Researcher: The target is an ArsR family transcriptional regulator from Hymenobacter: MPSSAPVPTPADLTGPLEARIARRGQPPPADEHTFTPQRTLQRLEAELARLLPERNSRGRHTQARMLYAFLTHEARTAPQLAALGGVGRVAGSWAHGGLVRAGLLHYQQQGRWRQYRLTRFGEDWLLAVARNETPPAAP

The starting nanobody, numbered sequentially along its chain, is: QVQLVESGGGLVRTGGSLRLSCAASGSTSGISSTKWYRQAPGLQREWIATIFRYNLTFYASSVEGRFTGSRENEETVYLYLNNLEPEDTAVYYCEVFDFLTLESYWGQGTQVTVSS

Predicted complex (target, then binder):
Amino acid sequence: MPSSAPVPTPADLTGPLEARIARRGQPPPADEHTFTPQRTLQRLEAELARLLPERNSRGRHTQARMLYAFLTHEARTAPQLAALGGVGRVAGSWAHGGLVRAGLLHYQQQGRWRQYRLTRFGEDWLLAVARNETPPAAP
Amino acid sequence: QVQLVESGGGLVRTGGSLRLSCAASGSTSGISSTKWYRQAPGLQREWIATIFRYNLTFYASSVEGRFTGSRENEETVYLYLNNLEPEDTAVYYCEVFDFLTLESYWGQGTQVTVSS
């Protein structure tokens, strides 16, 4: 059997960033500083402040680090998110729980672990921030 | 720790094409992005592309329209170099940022030489 991922269903095609990137076309030319991890994380934090105004700056930093991972990975478990956020289990649960409540992430039980993934809104939101564009407002 | 190996460089004539690859190994679970840089003799290292999953890529203006990045999987990315010119002669490096170690990791580079 091939080791590649299964062919996405029509719902997966409307969800994965790949289809949305293809429809948006080429982004404008950029310089190195705009798309460094540090600047991308800064933009994520700034946009999270608008989406989750009650969260303090440390919490937003953790959430930004968690979200940034989804530019490379399709799904993460709660321990993986906590590690990526640089926090322990309890703080991690508060952080990714806030992302779920904001509609950026959802999860499905897969064996004994919840697998967290971007929602459709989360994909559009994250893609816009990563491209240095204005993200959509919360639905 | 992450180890990166670039490959695919070589000698090509003006107008030619090459495919570079960047293969990561080791503890890759924290890798967040892969970037390509190049360094021509006597010049500063120049960022040329950032590649995420789903082929979300960003390019420096110097290479936009000629170079295309793509991700094959979580460990391997490619950079397609098209319509090469002598000014593209450089050592090409890939770099990843790992959020678990809070460090960047670099490969040893692959030489691209474009002749007239």

Modeller: All structures and outcomes here are predictions, with no affinity measurements behind them.

Researcher: The binder's Leu102 only grazes target Arg65. What does Leu102Met do?

Modeller: It is predicted to be beneficial and gives the new working design. Met102 still only grazes that arginine, but the binder repositions, gaining hydrogen bonds to target His73 and a salt bridge to target Arg76. The benefit may therefore be indirect.

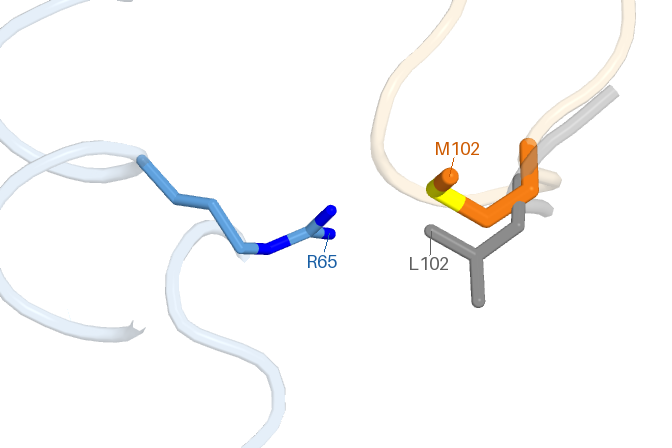
Leu102Met beside target Arg65, with the old side chain gray, the new one orange and the target blue. Here and below, any dashes link polar atoms that lie close in one sampled model; only those that persist from model to model count as bonds in the text.

Researcher: And Phe99Leu? The ring lies against target Leu41, Arg65, Tyr68 and Leu84, and its backbone hydrogen-bonds to Arg65.

Modeller: The modelled interface improves, so the mutation stays. Leu99 keeps the backbone bond and meets target Tyr68, Ala69 and Leu84, while binder Met102 settles against target Arg65. A smaller hydrophobic side chain probably seats the loop better.

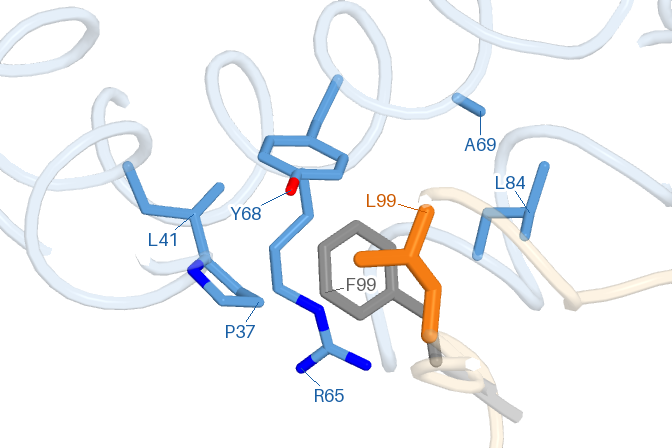
Phe99Leu among target Leu41, Arg65, Tyr68, Ala69 and Leu84.

Researcher: What about Asn55Asp, where the asparagine just brushes target Ile21?

Modeller: It is predicted to be neutral and is not kept. Asp55 has no lasting target contact, so its charge presumably contributes little.

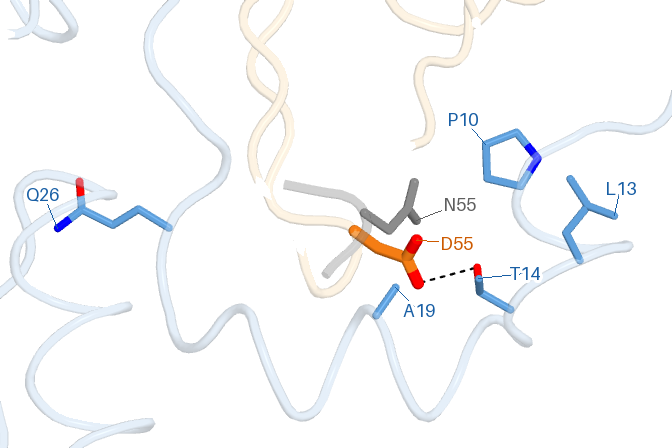
Asn55Asp with target Pro10, Leu13, Thr14, Ala19 and Gln26.

Researcher: Consider Ser29Gln, Ile31Tyr, Arg53Asp and Phe97Met together. The backbones of binder Ser29 and Ile31 bond to target His73, and Ser29 also to Arg76. Binder Arg53 engages target Leu71 through Glu74, and Phe97 touches target Pro37.

Modeller: The combination is predicted to be strongly deleterious and is dropped. No reliable bound arrangement emerges. Reversing a charge beside target Glu74 could be responsible, but no mutation is isolated.

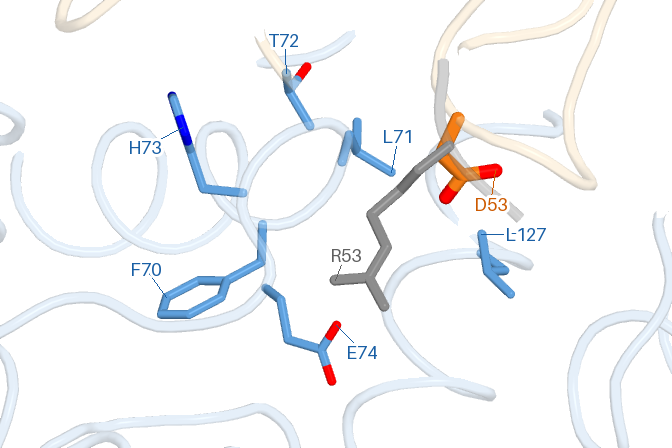
Arg53Asp laid onto the earlier pose, with target Phe70 through Glu74.

Researcher: What of Arg53Gly, Leu56Val, Phe58Tyr and Leu99Ser? Binder Arg53 and Leu99 sit as described, Leu56 touches target Leu127 and Arg131, and Phe58 touches target Phe35 and Arg131.

Modeller: The modelled interface deteriorates sharply, so the working design stands. Gly53 hardly reaches the target, Val56 loses target Leu127, Tyr58 loses target Arg131, and Ser99 loses target Ala69 and Leu84. The combined loss of packing is the likely cause.

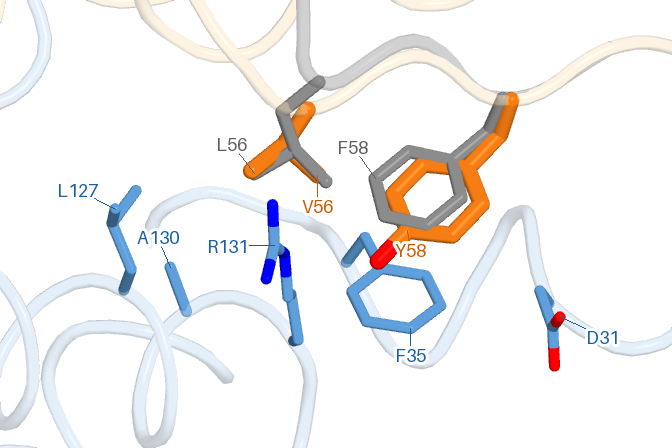
Phe58Tyr and Leu56Val with target Phe35, Leu127 and Arg131, the old binder laid onto the new pose.

Researcher: And Ser29Phe, Phe52Leu, Asn55Asp and Phe58Arg? Binder Phe52 rests against target Tyr68 and Leu71, while Ser29, Asn55 and Phe58 have the contacts already mentioned.

Modeller: The modelled interface improves, and all four enter the working design. Phe29 lies against target Gln80, Ala83 and Leu84, and Leu52 retains target Leu71. Asp55 now forms a salt bridge with target Arg131, although Arg58 brings a like charge near that arginine. The new packing and bridge may outweigh the repulsion, but the credit cannot be divided, and Asn55Asp alone is predicted to be neutral.

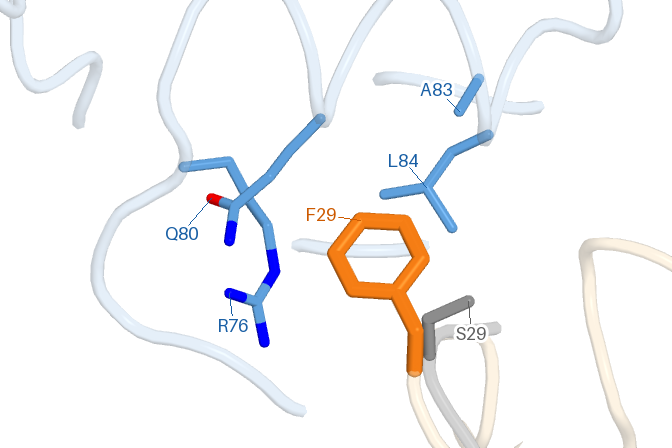
Ser29Phe with target Arg76, Gln80, Ala83 and Leu84, the old binder laid onto the new pose.

Researcher: How do Ile31Leu, Tyr54Glu, Leu56Asn and Leu99Asp fare? Binder Ile31 bonds to target His73, Tyr54 meets target Glu123 and Leu127, Leu56 touches target Leu127 and Ala130, and Leu99 sits as before.

Modeller: They are predicted to be highly deleterious and are discarded. The binder has no dependable placement, so contacts cannot explain this. Putting charged or polar groups against hydrophobic surfaces is a plausible cause.

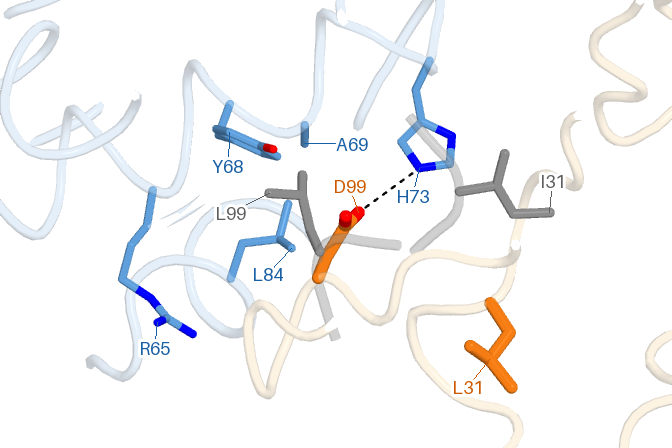
Leu99Asp and Ile31Leu with target Arg65, Tyr68, Ala69, His73 and Leu84.

Researcher: In CDR1, Ser32 touches target Tyr68, and its backbone bonds to target Thr72. What follows from Ser32Gly?

Modeller: The modelled interface improves greatly, and the mutation is carried forward. Gly32 keeps the backbone bond and gives up the tyrosine contact. The contacts alone do not explain the gain; glycine may relieve crowding or allow a more favorable backbone shape.

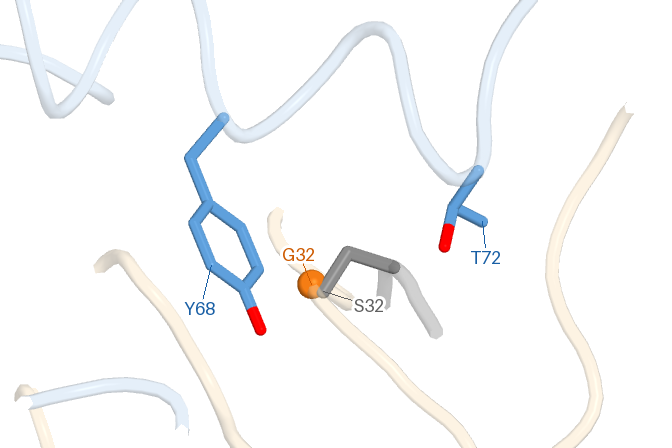
Ser32Gly beside target Tyr68 and Thr72.

Researcher: In CDR2, Tyr54 hydrogen-bonds to target Glu123 and leans on it and Leu127. What about Tyr54Met?

Modeller: It is predicted to be deleterious, so tyrosine stays. Met54 meets target Leu118 and Leu126 instead, and binder Asp55 loses its salt bridge. The new hydrophobic contacts apparently cannot replace the polar ones.

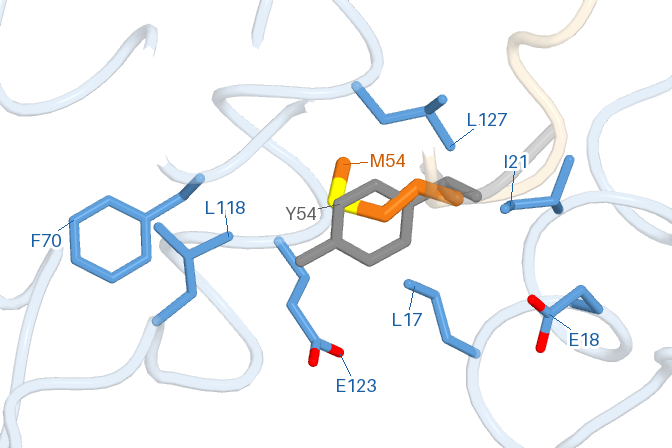
Tyr54Met with target Leu118, Glu123 and Leu127, the old binder laid onto the new pose.

Researcher: And Leu100Phe in CDR3, where leucine nestles against target Ala83 and Leu84?

Modeller: The modelled interface deteriorates markedly, and leucine is retained. Phe100 makes a backbone hydrogen bond to target Arg65 but loses that packing, suggesting the ring is too bulky for the patch.

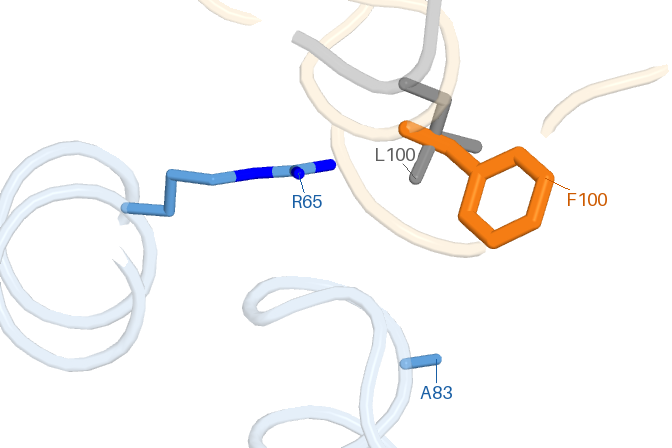
Leu100Phe with target Arg65 and Ala83, the old binder laid onto the new pose.

Researcher: What does Tyr54Ile do at the contact with target Glu123 and Leu127?

Modeller: It is predicted to be strongly deleterious and is set aside. Ile54 keeps only the leucine contact, and binder Arg53 loses packing against target His73 and Glu74. As with methionine, the missing ring and hydroxyl probably matter.

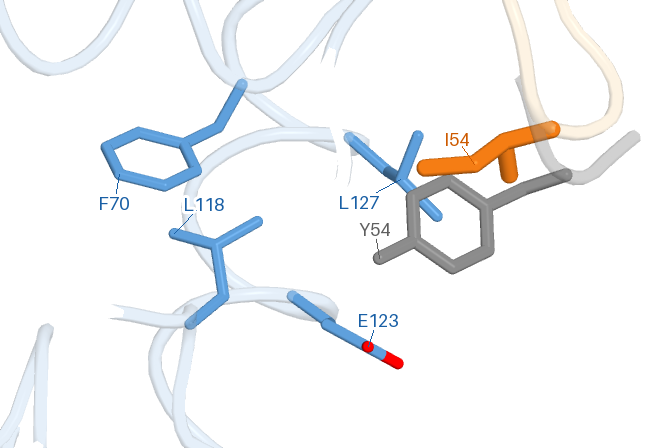
Tyr54Ile with target Phe70, Leu118, Glu123 and Leu127.

Researcher: Binder Arg53 lies along target Leu71 through Glu74. Its side chain bonds to the target backbone at Phe70 and His73, and its own backbone to that of Leu71. What happens with Arg53Tyr?

Modeller: The modelled interface deteriorates severely, so arginine remains. Tyr53 touches target Leu71 and Thr72 without those hydrogen bonds, and CDR1 loses backbone bonds too. Arginine's long, hydrogen-donating side chain seems to help position both loops.

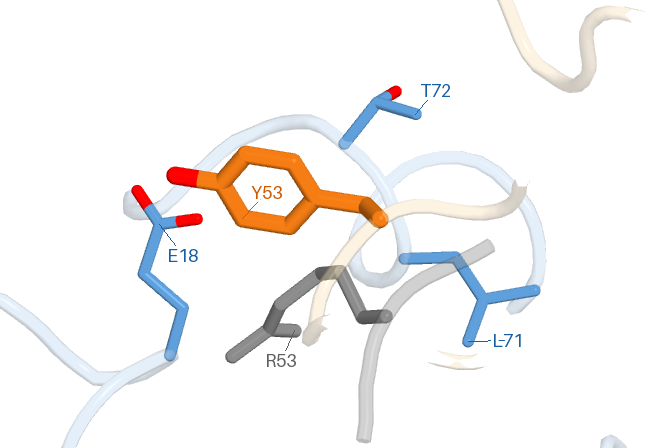
Arg53Tyr with target Glu18, Leu71 and Thr72, the old binder laid onto the new pose.

Researcher: Take Thr28Asp, Ser33Tyr, Tyr59Val and Phe97Leu. Binder Thr28 skims target His73, Ser33 skims target Pro37, Tyr68 and Thr72, Tyr59 has no stable partner, and Phe97 contacts target Pro37 and Leu41.

Modeller: The set is predicted to be deleterious and is not adopted. Asp28 and Val59 make no lasting contact, Tyr33 meets target Pro37, and Leu97 trades target Leu41 for Tyr68. CDR1's backbone bonds also rearrange, which may contribute, though no single mutation can be blamed.

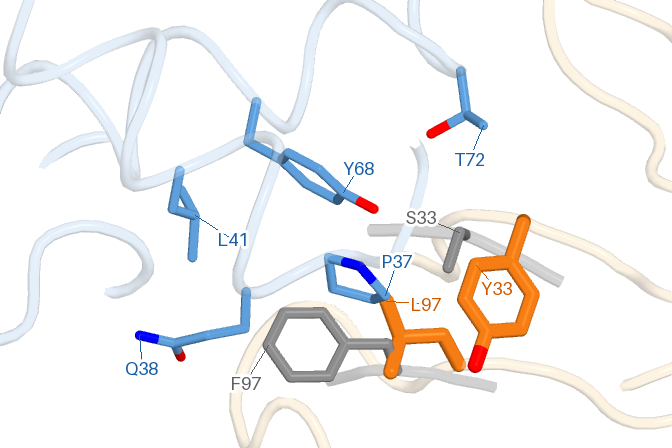
Phe97Leu and Ser33Tyr with target Pro37, Leu41, Tyr68 and Thr72.

Researcher: How about Arg53Leu, replacing the arginine that bonds along target Phe70 to His73?

Modeller: The modelled interface deteriorates greatly, leaving the working design unchanged. Leu53 touches only target Leu71, and binder Tyr54 loses its bond to target Glu123. A hydrocarbon side chain cannot donate hydrogen bonds, which likely explains the loss.

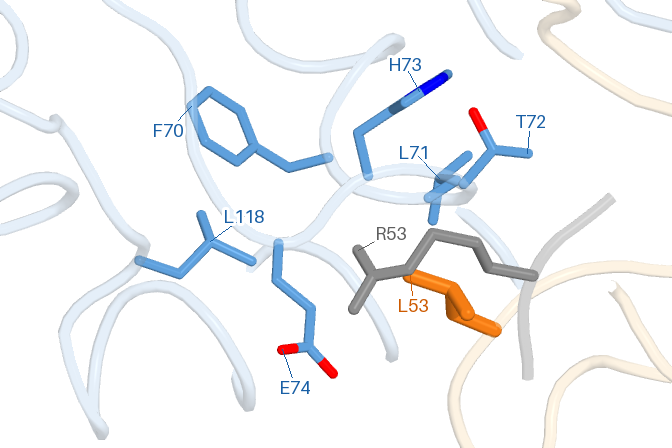
Arg53Leu with target Phe70 through Glu74 and Leu118.

Researcher: And Thr28Leu, where threonine only skims target His73?

Modeller: It is predicted to be highly deleterious and is dropped. Leu28 still hardly meets the target, but its neighbor Phe29 loses the bond to target His73 and the contact with Leu84. The cost may come from disturbing the loop.

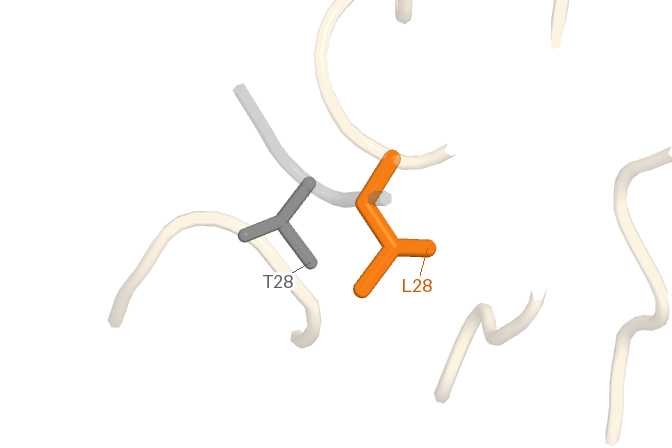
Thr28Leu, with no target residue close enough to be drawn.

Researcher: What does Arg53Trp do to the contacts along target Phe70 through Glu74?

Modeller: The modelled interface deteriorates sharply, and arginine stays. Trp53 contacts only target Leu71, while binder Ile31 and Gly32 lose their backbone bonds. Bulk is apparently no substitute for arginine's bonding geometry.

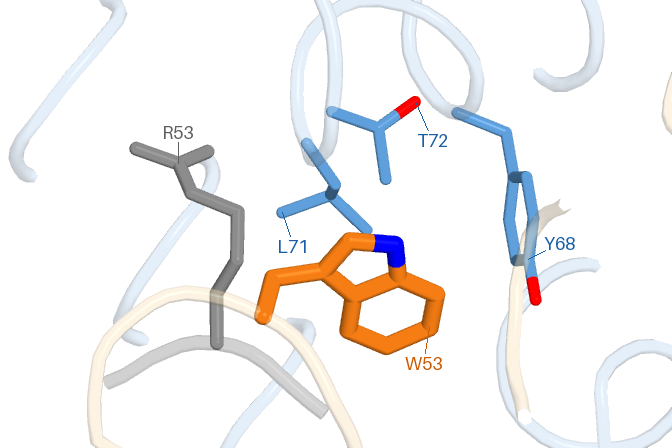
Arg53Trp with target Tyr68, Leu71 and Thr72, the old binder laid onto the new pose.

Researcher: What about Leu99Tyr? The leucine sits among target Tyr68, Ala69 and Leu84, its backbone bonded to Arg65.

Modeller: It is predicted to be strongly deleterious and is not kept. No trustworthy bound arrangement results. Since phenylalanine also trails leucine here, the site may disfavor a ring, and a buried hydroxyl more so.

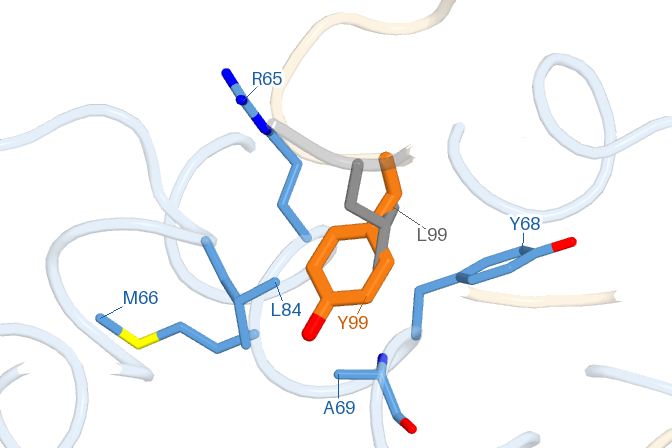
Leu99Tyr laid onto the earlier pose, with target Arg65, Tyr68, Ala69 and Leu84.

Researcher: Binder Arg58 now only brushes target Phe35 and Arg131. What does Arg58Val do?

Modeller: The modelled interface deteriorates substantially, so arginine is retained. Val58 rests against target Phe35, but the binder moves, losing the salt bridge to target Arg131 and contacts with target Ala130 and Leu41. Those losses probably outweigh the local gain.

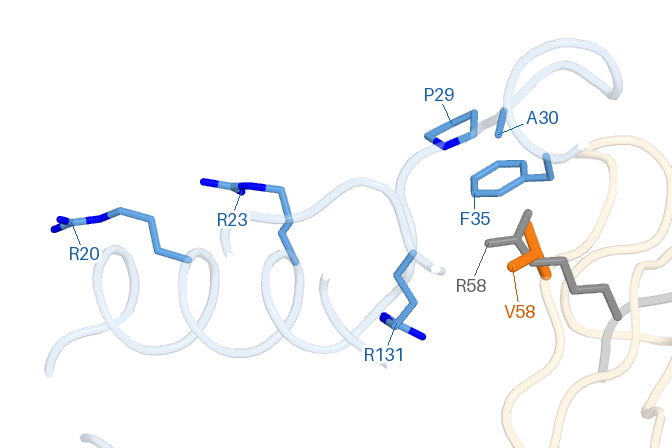
Arg58Val with target Pro29, Ala30, Phe35 and Arg131.

Researcher: Which design is best overall?

Modeller: The working design with Ser29Phe, Ser32Gly, Phe52Leu, Asn55Asp, Phe58Arg, Phe99Leu and Leu102Met is predicted to be far better than the start: QVQLVESGGGLVRTGGSLRLSCAASGSTFGIGSTKWYRQAPGLQREWIATILRYDLTRYASSVEGRFTGSRENEETVYLYLNNLEPEDTAVYYCEVFDLLTMESYWGQGTQVTVSS

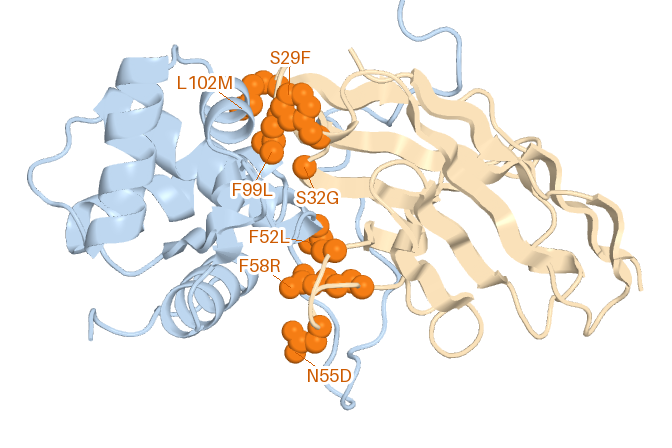
The final complex, with the target pale blue, the binder pale orange and the changed side chains as orange spheres.

Researcher: What does this target want from a binder?

Modeller: The predictions favor hydrogen bonds along target Phe70 to Arg76, flanked by hydrophobic packing. Binder Arg53 and the CDR1 backbone supply those bonds, with glycine preferred over serine at 32. Binder Tyr54 offers a ring and a hydroxyl to target Leu127 and Glu123, and leucines at binder 99 and 100 suit the patch around target Leu84.

Binder Phe29 adds to that patch and Asp55 pairs with target Arg131, though their benefit appears only in combination with other mutations. Binder Leu56 and Phe97 provide further hydrophobic contact.

In the binder, the predictions disfavor aromatic or aliphatic replacements at 53, methionine or isoleucine at 54, and rings at 99 or 100. They also disfavor Thr28Leu and Arg58Val, which suggests that residues with little direct contact can still govern how the binder sits.